Q: What surface does this minibinder cover on its target, nucleoside 2-deoxyribosyltransferase from Chloroflexota?

Target: MKIFIAGIMQGSKKGKGIQEQDYRQIIRDAIKINHPDAEIVDPFSLFPNSVEYDDQRAKEVLFAMGAEAGSADVVIAYLPEASMGTALEIIRAYDNGKTIISISPMEENWVIRAVSAKIFPTLDEFCNWIQQAQLQEL

Starting binder: SREERVQRKLAELRAFAEDSGNELYAEFVNALAVVSDEYSDEEFDRLYNTLKRLYLEWKAAQQ

Modelled complex:
Amino acid sequence: MKIFIAGIMQGSKKGKGIQEQDYRQIIRDAIKINHPDAEIVDPFSLFPNSVEYDDQRAKEVLFAMGAEAGSADVVIAYLPEASMGTALEIIRAYDNGKTIISISPMEENWVIRAVSAKIFPTLDEFCNWIQQAQLQEL
Amino acid sequence: SREERVQRKLAELRAFAEDSGNELYAEFVNALAVVSDEYSDEEFDRLYNTLKRLYLEWKAAQQ
Repeated sequence: MKIFIAGIMQGSKKGKGIQEQDYRQIIRDAIKINHPDAEIVDPFSLFPNSVEYDDQRAKEVLFAMGAEAGSADVVIAYLPEASMGTALEIIRAYDNGKTIISISPMEENWVIRAVSAKIFPTLDEFCNWIQQAQLQEL
Repeated sequence: SREERVQRKLAELRAFAEDSGNELYAEFVNALAVVSDEYSDEEFDRLYNTLKRLYLEWKAAQQ
């Protein structure tokens, strides 16, 4: 099973709590507890310096990350707020019939509700659920 | 031209974003606009149709 972690790249932010700056690692670790064989694709690992890219390079990364999300089986979308990079990843996967699981306080956002199979208001609630869940049953 | 067709479709989607007032929908449209040159006509039209369908279904549900 290929799982793509979608969300705002915050690798250059320092000094905040681990959960706010390390959500990608937290999600990866939680998935691995119950899905040890999952292939986890994290665009931050692929493009760790993307926040320093010029406009053209940033566009190329946006396109490449959208393609990676569209080829996954499941997308875990971390959406504390709307962002363009995460939006492309979601819609590419949705358009390809992939399962979207969203982590967002925007639980009543009609777009999130329309595209998501599951919505968790917090990272902790997602982590508690994924450690017991069977993703293949969605 | 392809560019004219793409810009008309993006303008339509932007109007949908404004009508719904949904920030995430607006970011979908922004993303599609940014990467539109990288997509084939088929890929662009598929995403355009998906975004349009999402809006129309939401609009119908408001009644």

A: A mostly helical, hydrophobic patch, including the target's Phe63, Met84, Ile91, Trp110 and Val111, with charged Lys59, Arg92 and Asp95 alongside. The binder covers it mainly with its second and third helices. Every structure here, and every gain, loss or lack of change, is computed rather than measured.

Q: What happens to the binder with arginine in place of Asp37 and tyrosine in place of Leu54?

A: This mutant is predicted to diminish binding greatly. Arg37 gives up a salt bridge to the target's Lys59, while the bulkier Tyr54 adds contact with target Ala114. Either mutation could be responsible.

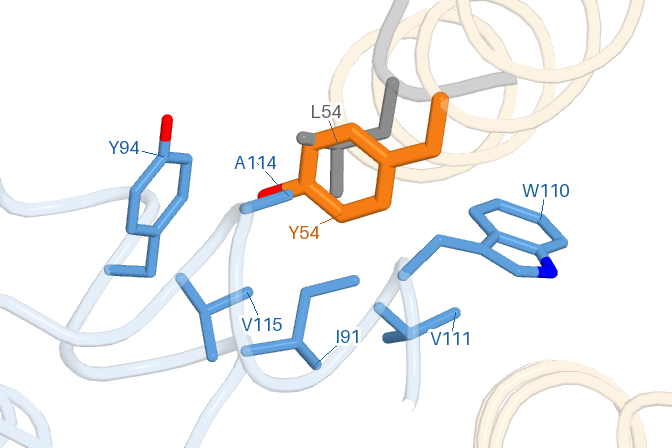
Tyrosine in place of Leu54 near Tyr94, Ala114 and Val115, with the old side chain gray, the new one orange and target residues blue. Each close-up shows one of several predicted models, with close polar atoms joined by dashes; the description keeps to bonds found in a majority of the models.

Q: And phenylalanine in place of Tyr39?

A: That is predicted to boost binding, making it the best design so far. This loop residue still rests against the target's Phe63 and Arg92 but loses its hydrogen bond to Arg92, suggesting that nonpolar contact matters more here.

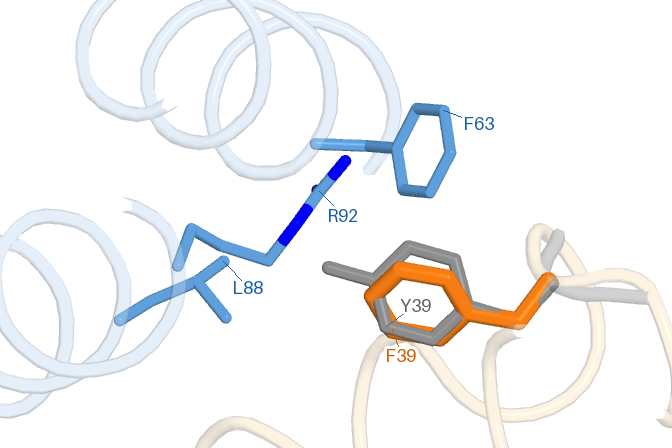
Phenylalanine in place of Tyr39, beside target Phe63, Leu88 and Arg92.

Q: What about histidine in place of Asn22 and isoleucine in place of Asn30?

A: Together they are predicted to diminish binding. In its loop, His22 loses a hydrogen bond to target Asn109 and contact with Val111, a plausible cost. Ile30 meets target Met84 as before.

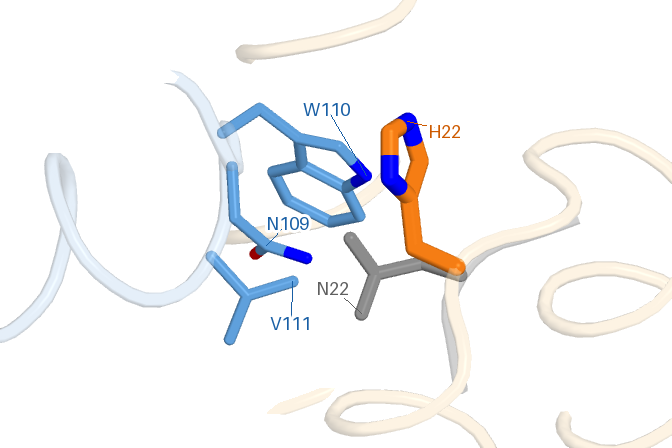
Histidine in place of Asn22, near target Asn109, Trp110 and Val111.

Q: Suppose we put arginine in place of Glu27, methionine in place of Val34, aspartate in place of Glu38 and methionine in place of Arg46?

A: Binding is predicted to diminish sharply. Arg27 and Asp38 keep the old neighbors, and Met34 reaches target Lys59 and Leu62. However, salt bridges vanish from binder position 46 to target Asp95 and from binder Asp37 to Lys59, which may outweigh the added packing.

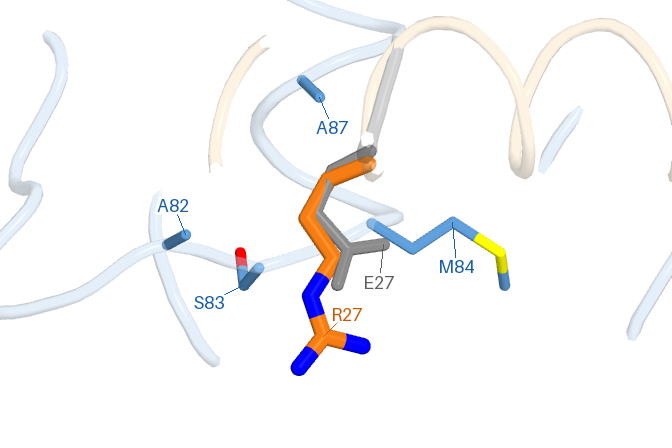
Arginine in place of Glu27, by target Ala82, Ser83 and Met84.

Q: How about tyrosine in place of Glu38 and histidine in place of Leu47?

A: The pair is predicted to boost binding and is carried forward. Glu38, on the second helix, touched only the target's Phe63; the tyrosine also lies against Lys59 and Glu60 and hydrogen-bonds to Gln56. On the third helix, His47 adds a hydrogen bond to target Asp95. Both salt bridges disappear here too, so losing them need not be harmful.

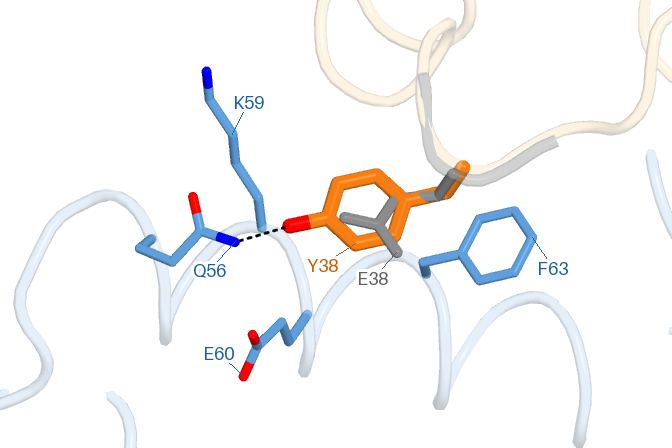
Tyrosine in place of Glu38, among target Gln56, Lys59, Glu60 and Phe63.

Q: What does serine in place of Asp41 do?

A: Predicted binding stays about the same, and the mutation is not kept. Neither side chain makes lasting contact with the target.

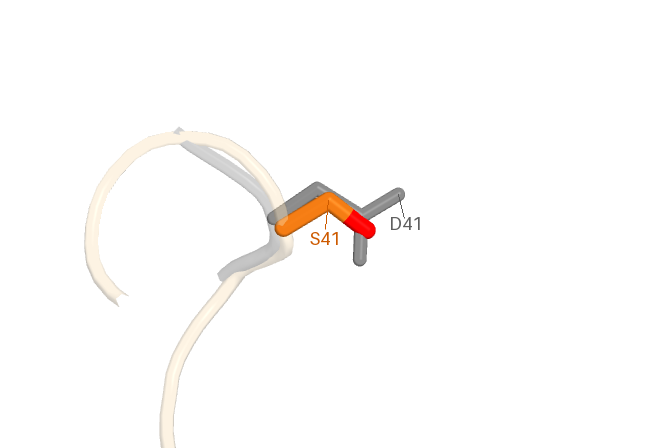
Serine in place of Asp41, with no target residue close enough to show.

Q: And aspartate in place of Glu23?

A: It is predicted to leave binding much as it is, and is set aside. Either acid only grazes target Ala82.

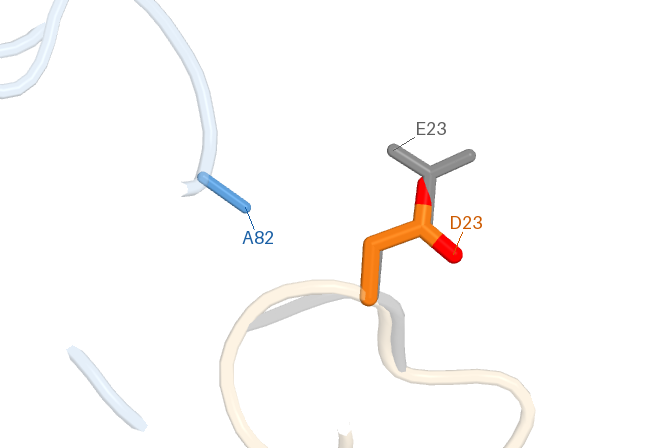
Aspartate in place of Glu23, near target Ala82.

Q: What about phenylalanine in place of Tyr38?

A: Little change is predicted, so tyrosine stays. The hydrogen bond to target Gln56 goes while the ring's other contacts remain, implying that the ring matters more than its hydroxyl.

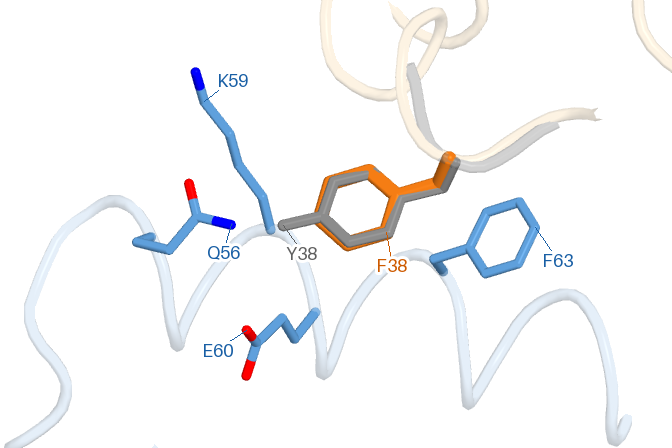
Phenylalanine in place of Tyr38, among target Gln56, Lys59, Glu60 and Phe63.

Q: What if we combine aspartate in place of Glu23, methionine in place of Phe28, serine in place of Asp41 and leucine in place of His47?

A: This mutant is predicted to boost binding and becomes the best design so far. Flexible Met28 occupies the ring's former site among target Ala87, Ile90, Ile91 and Val111, perhaps fitting more easily. Leu47 drops the hydrogen bond to target Asp95, while binder Arg46 regains its salt bridge there. The other two mutations are neutral alone, which points to position 28, 47 or both.

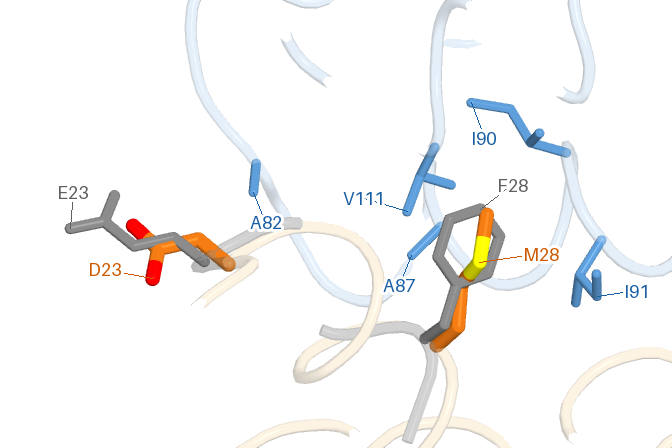
Methionine in place of Phe28 and aspartate in place of Glu23, with target Ala82, Ala87, Ile90, Ile91 and Val111.

Q: And methionine in place of Asn30, phenylalanine in place of Ala31, and lysine in place of both Leu47 and Thr50?

A: They are predicted to diminish binding greatly. No reliable bound arrangement emerges, so contacts cannot explain why. A ring might crowd the spot where Ala31 meets target Met84 and Leu88, and lysines might be costly to bury.

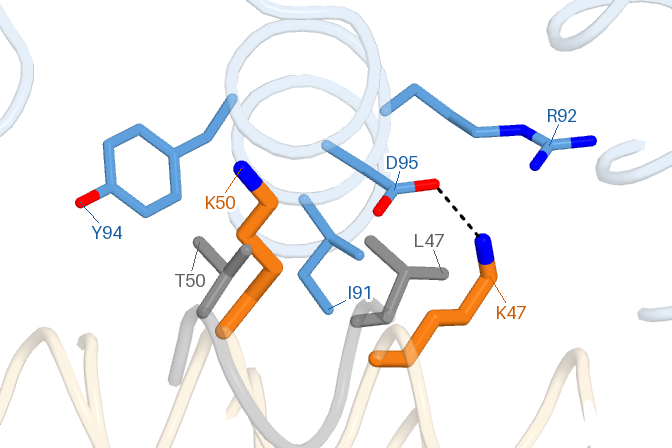
Lysine in place of Leu47 and Thr50, with target Ile91, Arg92, Tyr94 and Asp95.

Q: What comes of histidine in place of Arg46 and tryptophan in place of Leu54?

A: Binding is predicted to diminish. His46 trades the salt bridge with target Asp95 for a hydrogen bond. Trp54 newly reaches target Ile91, Val111 and Ala114, but binder Leu51 loses Ile91, so the large ring may disturb neighboring packing.

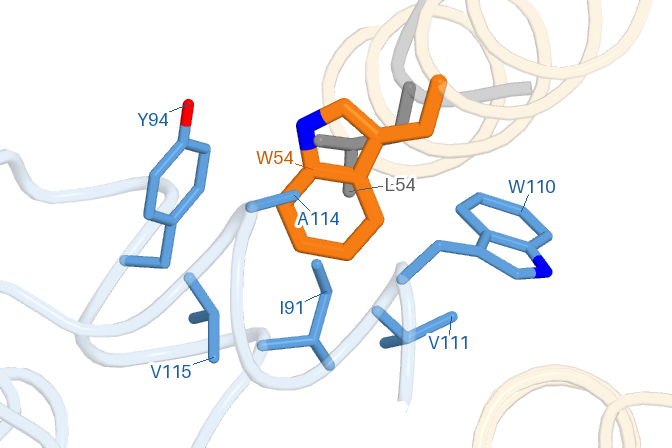
Tryptophan in place of Leu54, among target Ile91, Tyr94, Val111, Ala114 and Val115.

Q: How about leucine in place of Tyr38 and tryptophan in place of Leu47?

A: This pair is predicted to diminish binding steeply. Leu38 no longer reaches target Gln56 or Glu60, and Trp47 exchanges target Asp95 for Leu88. The lost ring at 38 or the extra bulk at 47 could be to blame.

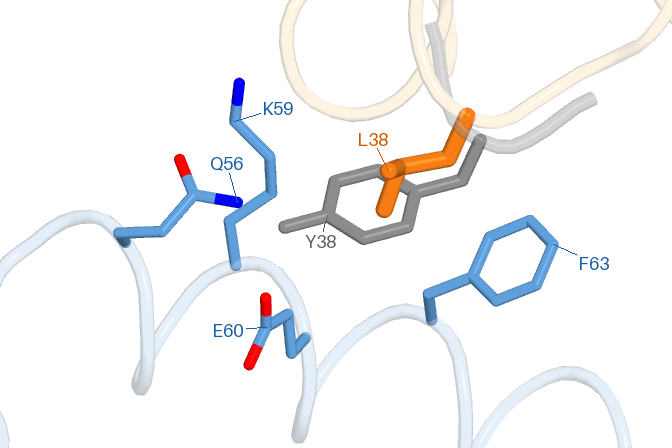
Leucine in place of Tyr38, near target Gln56, Lys59, Glu60 and Phe63.

Q: Consider phenylalanine in place of Tyr25, glutamate in place of Tyr38, and leucine in place of both Phe39 and Thr50. What follows?

A: The set is predicted to diminish binding. Phe25 keeps target Trp110 and Val111, but Glu38 and Leu39 retain only target Phe63. Leu50 gains target Ile91 yet cannot hydrogen-bond to Asp95. Their effects cannot be separated here.

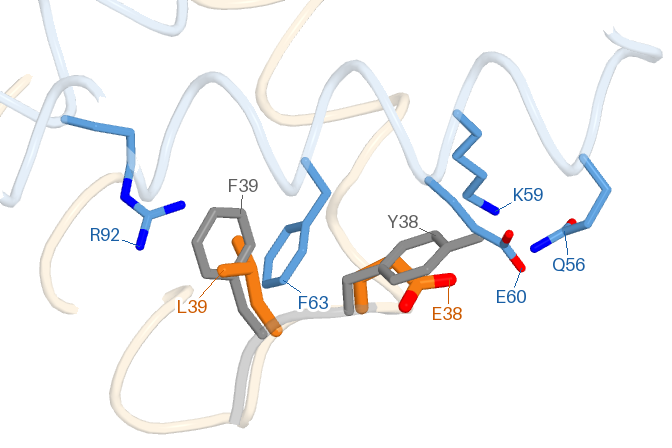
Glutamate in place of Tyr38 and leucine in place of Phe39, with target Lys59, Glu60, Phe63 and Arg92.

Q: And histidine in place of Thr50?

A: It is predicted to diminish binding. Histidine still hydrogen-bonds to target Asp95 but loses Tyr94, suggesting that compact threonine is better shaped to serve both.

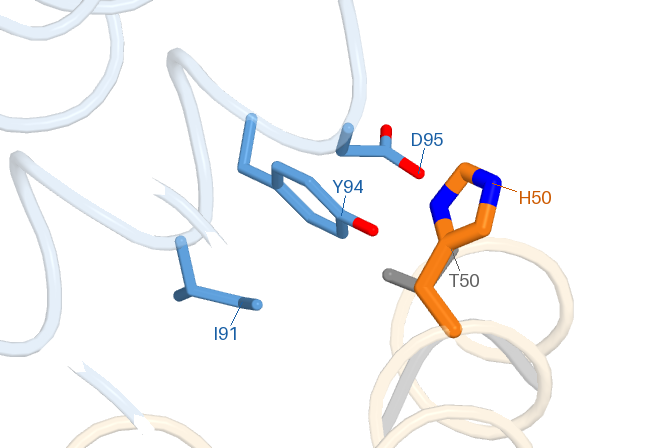
Histidine in place of Thr50, beside target Ile91, Tyr94 and Asp95.

Q: What of aspartate in place of both Asn22 and Tyr38, with phenylalanine in place of both Met28 and Trp58?

A: These are predicted to diminish binding greatly. Asp22 gains a hydrogen bond to target Trp110 but loses Val111, and both phenylalanines keep their predecessors' partners. Asp38 touches only target Phe63, so the missing ring is again a suspect.

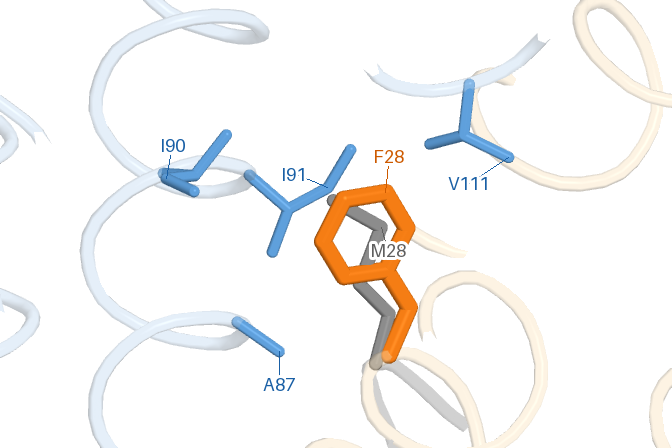
Phenylalanine in place of Met28, among target Ala87, Ile90, Ile91 and Val111.

Q: And aspartate in place of Asn22 with leucine in place of Phe39?

A: Binding is predicted to hold roughly steady, and neither is kept. Asp22 preserves the hydrogen bond to target Asn109 and the nearby packing. Leu39 loses target Arg92 but retains Phe63, which may suffice.

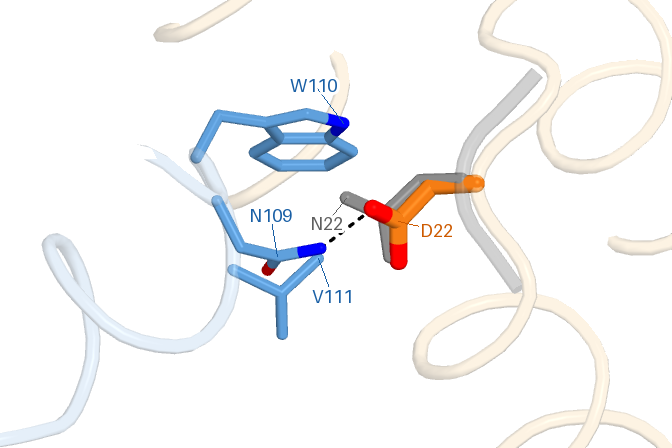
Aspartate in place of Asn22, near target Asn109, Trp110 and Val111.

Q: Which design comes out best overall?

A: This one: SREERVQRKLAELRAFAEDSGNDLYAEMVNALAVVSDYFSSEEFDRLYNTLKRLYLEWKAAQQ

It carries Asp23, Met28, Tyr38, Phe39 and Ser41. Together they are predicted to boost binding greatly over the start, with a confidently modelled interface.

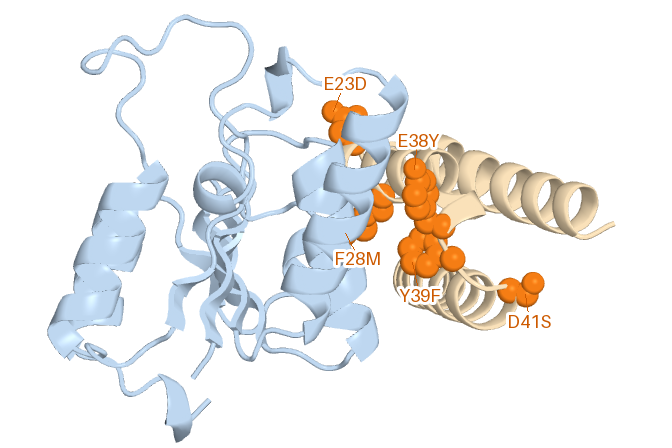
The whole final complex, with the target pale blue, the binder pale orange and side chains that differ from the start as orange spheres.

Q: So what does this target want from a binder?

A: The predictions favor a hydrophobic center, with binder Leu24, Met28, Ala31, Val34 and Val35 along the second helix, Leu47, Leu51 and Leu54 along the third, and Tyr25 and Trp58 against target Trp110.

They also favor an aromatic ring at binder position 38, a nonpolar residue at 39, and asparagine or perhaps aspartate at 22 to hydrogen-bond with target Asn109. Threonine at 50 suits target Tyr94 and Asp95, with binder Arg46 supplying a salt bridge. Positions 23 and 41 seem to matter little.

They disfavor histidine at 50. Less certainly, since these appear only in combinations, they disfavor acids at 38, large aromatics at 31, 47 or 54, and lysines at 47 and 50.